Shaping a minibinder for a BlaI/MecI/CopY family regulator

The surface this binder covers has a largely hydrophobic centre with exposed backbone, bordered by acidic and basic side chains. It belongs to a BlaI/MecI/CopY family transcriptional regulator from Clostridium sp. 'deep sea', which the 63-residue minibinder meets with two helices.

Target sequence: MNKRLSDAELDIMLAVWSSDQPVSASTILAELKGKREWALSALMTALSRLIKKGFLRCEKQGRNNLYYFIVDEDEYKQAEGKSILERLYGNSFKNLAVALYNSKAISEKDIAELKSIIEDIKE

Starting binder: MSERERLEKLADKLEKENDKAAKEYYEAKQNGASEEEIAEKKREFKKAAGAWLRQSFKVEDAQ

All structures and binding effects here are model predictions, and experiments might show something different. Each variant is made from and compared with the reference, the best design so far. Substitutions always name binder residues.

1. Does the Phe45Thr variant hold onto the target as well as the starting design? Prediction: No, it holds on far less well. Phe45, in helix 2, rests against target Phe69 and Ile70, whereas threonine finds no lasting contact. Binder Asn18 also loses its hydrogen bond to the target's Ile70 backbone, suggesting that the large ring helps seat both helices. The starting design remains the reference.

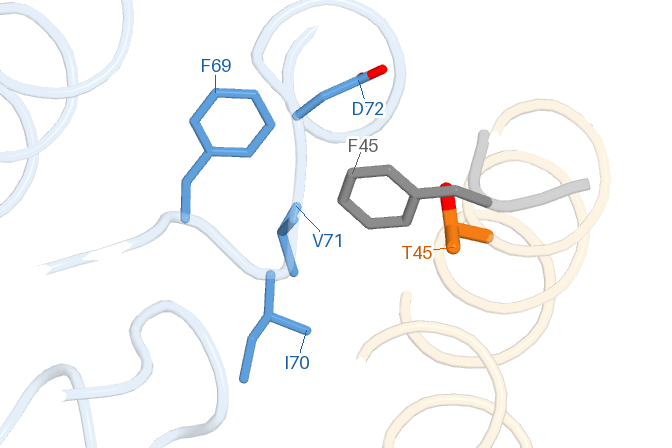
Phe45Thr beside target Phe69, Ile70, Val71 and Asp72, with the old side chain gray, the new one orange and target residues blue. Only one of the repeated predictions is pictured each time, with dashes for its possible hydrogen bonds; the text goes by what most predictions agree on, which may be fewer bonds.

2. Is binding increased, decreased or unchanged by Lys23Thr with Leu53Ile? Prediction: Increased. In helix 1, Lys23 only grazes target Arg57, while Thr23 hydrogen-bonds to it and brings no competing positive charge. In helix 2, Ile53 keeps target Phe55 and Tyr76 from leucine's broader hydrophobic footprint. Elsewhere some packing is lost, but binder Arg54 gains a salt bridge to target Glu75. Neither substitution can be credited alone, and both enter the reference.

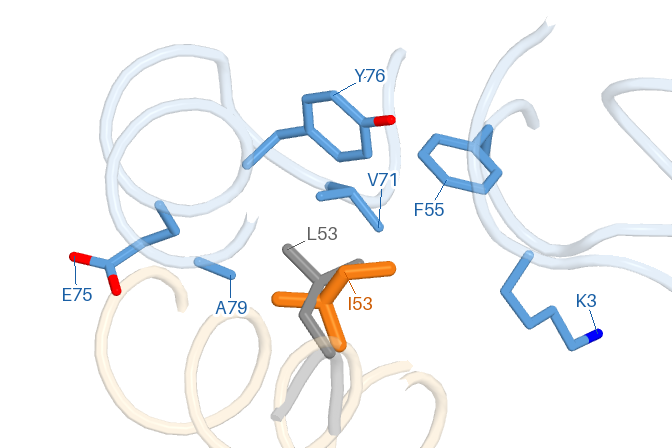
Leu53Ile among target Phe55, Val71, Glu75, Tyr76 and Ala79.

3. Do Tyr26Leu and Glu60Gln render the binder less effective? Prediction: Yes, far less effective, and the variant cannot be placed reliably. In the reference, Tyr26 of helix 1 lies against target Gln21 and Tyr68 and hydrogen-bonds to the Phe69 backbone, while Glu60 of helix 2 pairs with target Arg4. Leucine's side chain cannot hydrogen-bond and glutamine has no charge, so either could be responsible. Neither is kept.

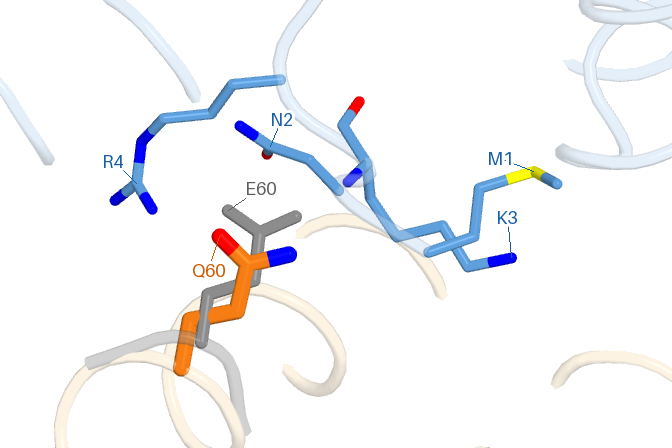
Glu60Gln, laid onto the reference pose, near target Asn2, Lys3 and Arg4.

4. Does the Ala49His variant grip the target as well as before? Prediction: No, much less well. Ala49, in helix 2, sits just within reach of target Ile70, Val71 and Asp72. With histidine, no dependable binding arrangement emerges, probably because the ring is too bulky for the space beside this loop. Alanine stays.

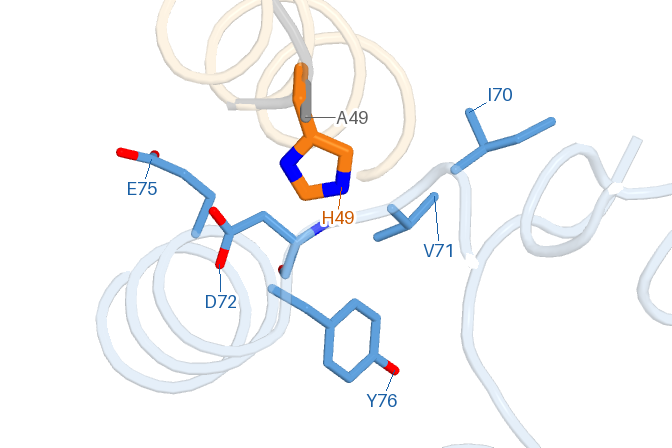
Ala49His beside target Ile70, Val71, Asp72 and Glu75.

5. How does Asp61His affect binding? Prediction: Binding decreases. Near the end of helix 2, Asp61 forms salt bridges with target Arg4 and Arg87. Histidine still hydrogen-bonds to the former and leans on the latter, but a mostly neutral ring seems a poor replacement for a negative charge between arginines. The reference keeps aspartate.

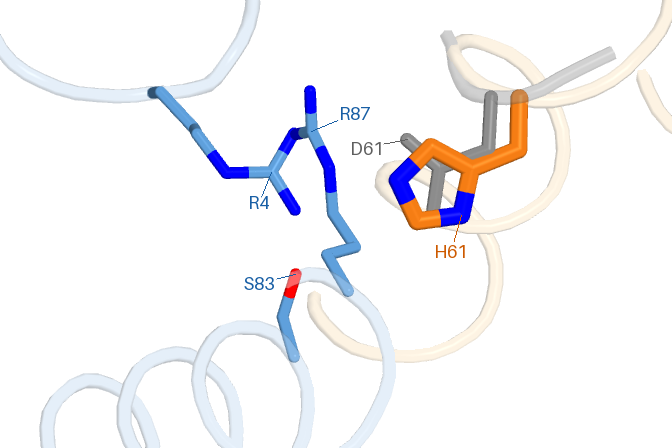
Asp61His with target Arg4, Ser83 and Arg87.

6. Does Trp52Phe make the binder less effective? Prediction: No, about equally effective. Trp52, in helix 2, touches target Lys3, Gly54 and Val71, and phenylalanine retains the last two. The smaller aromatic ring apparently supplies the packing that matters. With no clear gain, the reference is unchanged.

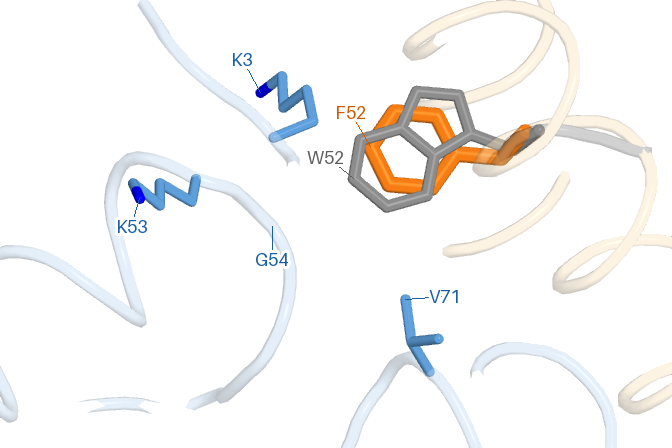
Trp52Phe near target Lys3, Lys53, Gly54 and Val71.

7. With Ile53Val and Phe57Lys, does the binder hold on as well as before? Prediction: No, far less well. Phe57, in helix 2, spreads across target Lys3, Arg4, Tyr76, Ala79, Glu80 and Ser83. Lysine gains a salt bridge to target Glu80, but covers less and brings positive charge close to Arg4. Val53 picks up target Val71 and Ala79 while losing Phe55. Repulsion and altered packing may both contribute, and the pair is dropped.

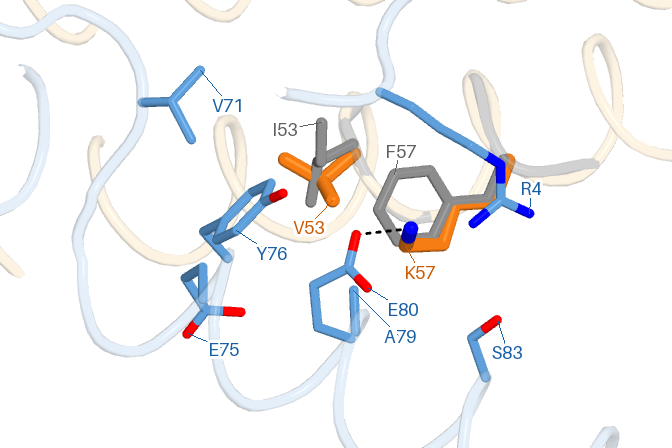
Phe57Lys and Ile53Val among target Arg4, Val71, Tyr76, Ala79 and Glu80.

8. Does Gly50Leu raise binding, lower it or leave it unchanged? Prediction: It lowers binding sharply. Gly50, in helix 2, only brushes target Glu75, and the leucine variant has no trustworthy placement. A position with little contact may still lack room for a large side chain. Glycine is retained.

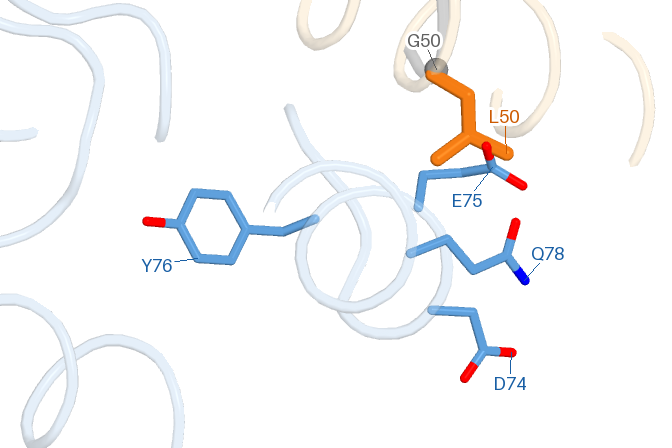
Gly50Leu, laid onto the reference pose, beside target Asp74, Glu75, Tyr76 and Gln78.

9. Is the binder less effective with Glu15Ala and Arg54Ile? Prediction: Yes, much less effective. Glu15, in helix 1, hardly reaches target Gly54, whereas Arg54, in helix 2, pairs with target Glu75. The variant yields no convincing complex. Losing that salt bridge is a plausible cause, though the two substitutions are not separated. Both are discarded.

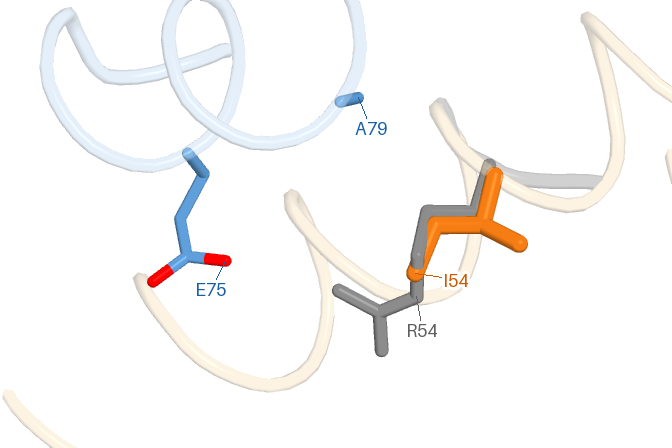
Arg54Ile, laid onto the reference pose, near target Glu75 and Ala79.

10. Does the variant with Phe45Gly and Glu60Lys keep its hold on the target? Prediction: No, its hold is far weaker, and its position is uncertain. Glycine removes the ring that covers target Phe69 and Ile70 and may loosen the helix. Lysine reverses the charge that complements target Arg4. Either might be enough, and the reference stands.

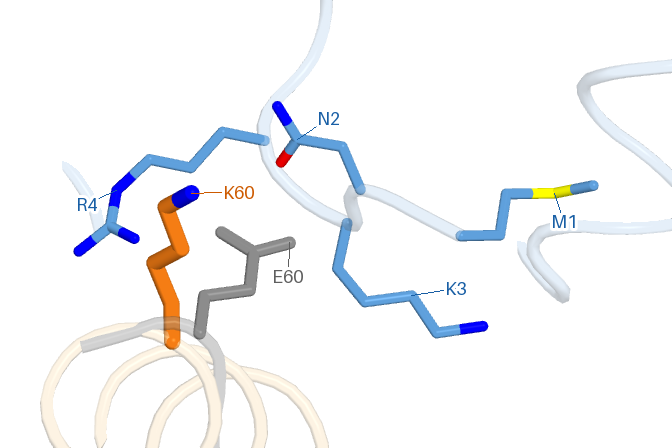
Glu60Lys, laid onto the reference pose, near target Asn2, Lys3 and Arg4.

11. What does Ala49Ser do to binding? Prediction: It increases binding. Where alanine merely skims the target loop, serine hydrogen-bonds to its Asp72 backbone. Binder Ala22 and Ile53 also settle against target Ile70 and Val71, respectively. Taken with the histidine result, this suggests a space that admits a hydroxyl but not a ring. Ser49 joins the reference.

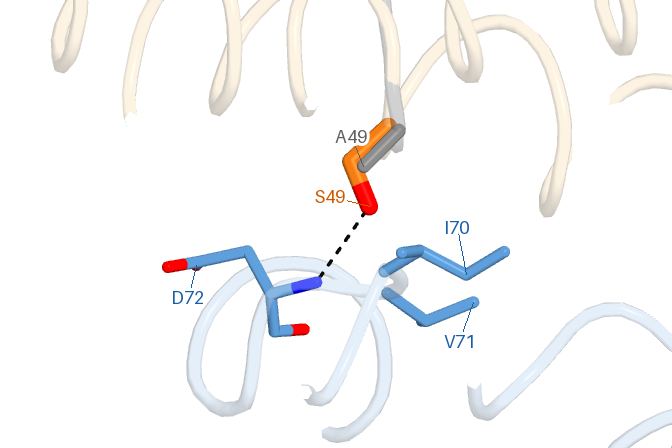
Ala49Ser beside target Ile70, Val71 and Asp72.

12. Do Thr23Gln and Asp61Val leave the binder less effective? Prediction: Yes, less effective. Gln23 preserves the hydrogen bond to target Arg57, but Val61 gives up the salt bridge to target Arg4 and makes no stable contact. The lost charge is the likelier cause, in line with Asp61His, although glutamine may contribute. Neither is carried forward.

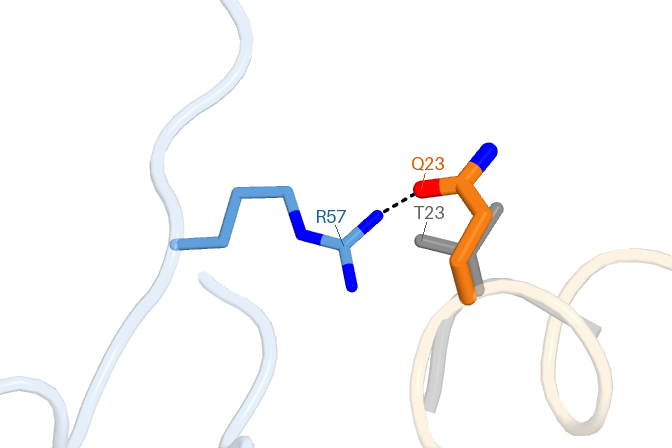
Thr23Gln with target Arg57.

13. Does the binder hold on equally well with Phe45Leu and Ile53His? Prediction: No, far less well, with no reliable bound arrangement. In the reference, Phe45 covers target Phe69, Ile70 and Val71, and Ile53 nestles against target Phe55, Val71 and Tyr76. Shrinking one side chain and making the other polar probably disrupts this hydrophobic centre. The reference is unchanged.

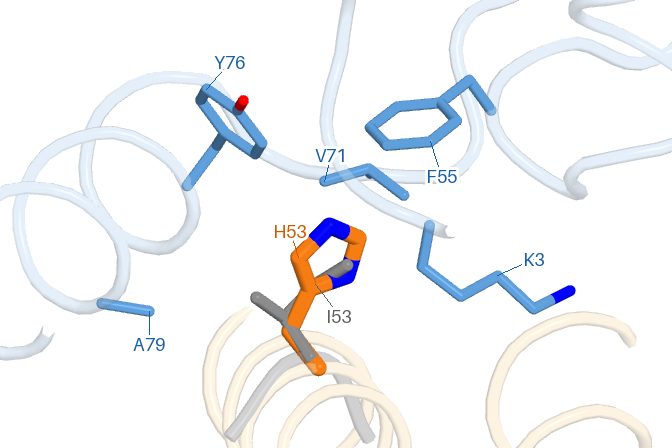
Ile53His among target Phe55, Val71, Tyr76 and Ala79.

14. Is binding increased, decreased or unchanged by Asn18Asp with Glu60Gln? Prediction: Greatly decreased. Asn18, in helix 1, hydrogen-bonds to the target's Ile70 backbone, and Glu60 engages target Asn2 and Arg4. Neither replacement keeps a steady contact, and the binder shifts. Although the shapes are similar, aspartate lacks asparagine's hydrogen-bond donor and glutamine lacks glutamate's charge, and either difference could matter. Both are set aside.

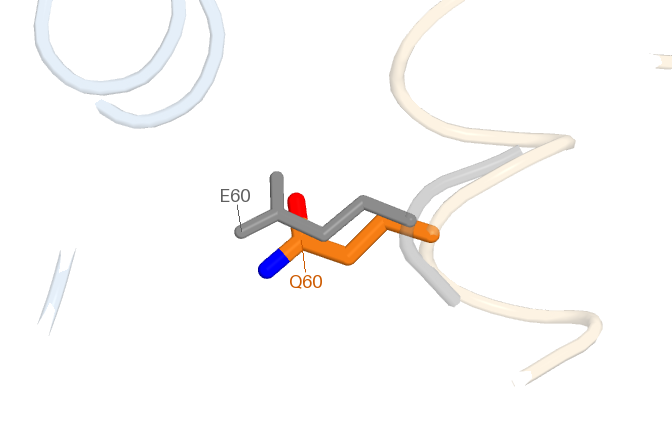
Glu60Gln, with the reference binder laid onto the variant's pose.

15. Do Tyr26His and Trp52Phe render the binder less effective? Prediction: No, more effective. His26 keeps tyrosine's contacts, including the hydrogen bond to the target's Phe69 backbone, and now also rests against that residue. Phe52 stays on target Val71 and trades Gly54 for Lys3. Trp52Phe alone makes little difference in variant 6, which points toward histidine's compact polar ring, but the background differs here. Both enter the reference.

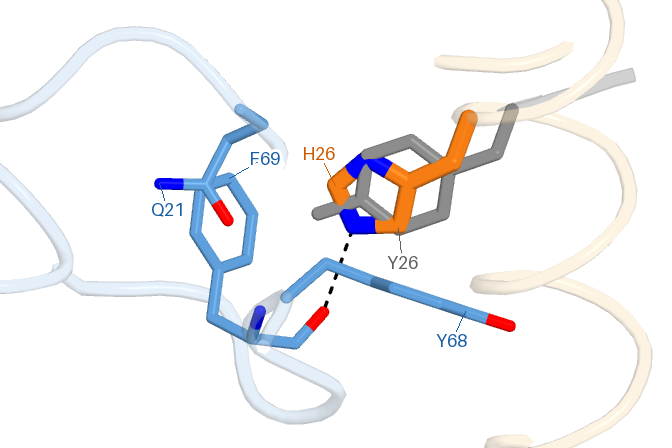
Tyr26His with target Gln21, Tyr68 and Phe69.

16. Does the variant with Phe52Tyr and Phe57Asp hold on as well as the reference? Prediction: No, far less well. Tyr52 adds a hydrogen bond to the target's Lys53 backbone, but Asp57 retains none of phenylalanine's broad packing. The binder moves, and its Arg54 and Asp61 lose their salt bridges. A short acidic side chain near target Glu80 is the likelier problem, though tyrosine is not tested alone. Neither is adopted.

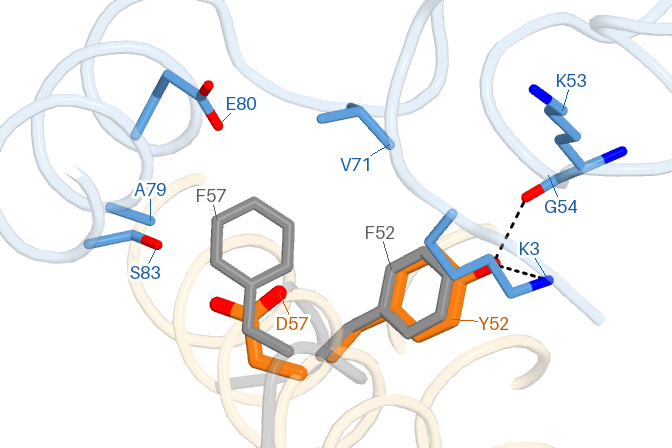
Phe57Asp and Phe52Tyr near target Lys3, Lys53, Val71, Ala79 and Glu80.

The best design overall is variant 15, which carries Lys23Thr, Tyr26His, Ala49Ser, Trp52Phe and Leu53Ile. Its interface is modelled with confidence, and it is predicted to bind far better than the starting design.

Final binder: MSERERLEKLADKLEKENDKAATEYHEAKQNGASEEEIAEKKREFKKASGAFIRQSFKVEDAQ

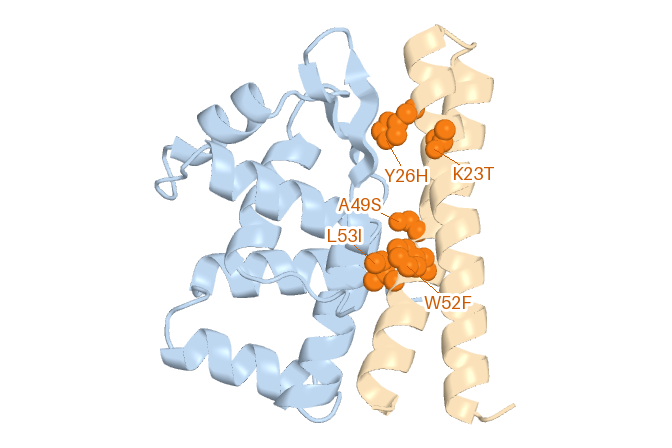
The final complex, with the target pale blue, the binder pale orange and side chains that differ from the start as orange spheres.

What does this target want from a binder? The predictions favor a hydrophobic face on helix 2: phenylalanine at 45 over target Phe69 and Ile70, isoleucine at 53 against target Phe55 and Tyr76, and phenylalanine at 57 spanning the target's N-terminal loop and the helix around Ala79. Position 52 accepts phenylalanine or tryptophan. Small residues are favored between these anchors, with serine at 49 and glycine at 50.

On helix 1, the favored design offers hydrogen bonds, from Asn18 and His26 to the target backbone and from Thr23 to target Arg57. Around the rim it matches charges: binder Glu60 and Asp61 face target Arg4, while binder Lys46 and Arg54 face target Asp72, Asp74 and Glu75.

The predictions argue most directly against bulk at 49 or 50, a small polar residue at 45 and loss of the acid at 61. They also disfavor charge at 57 and loss of the acid at 60, though that evidence comes only from paired substitutions.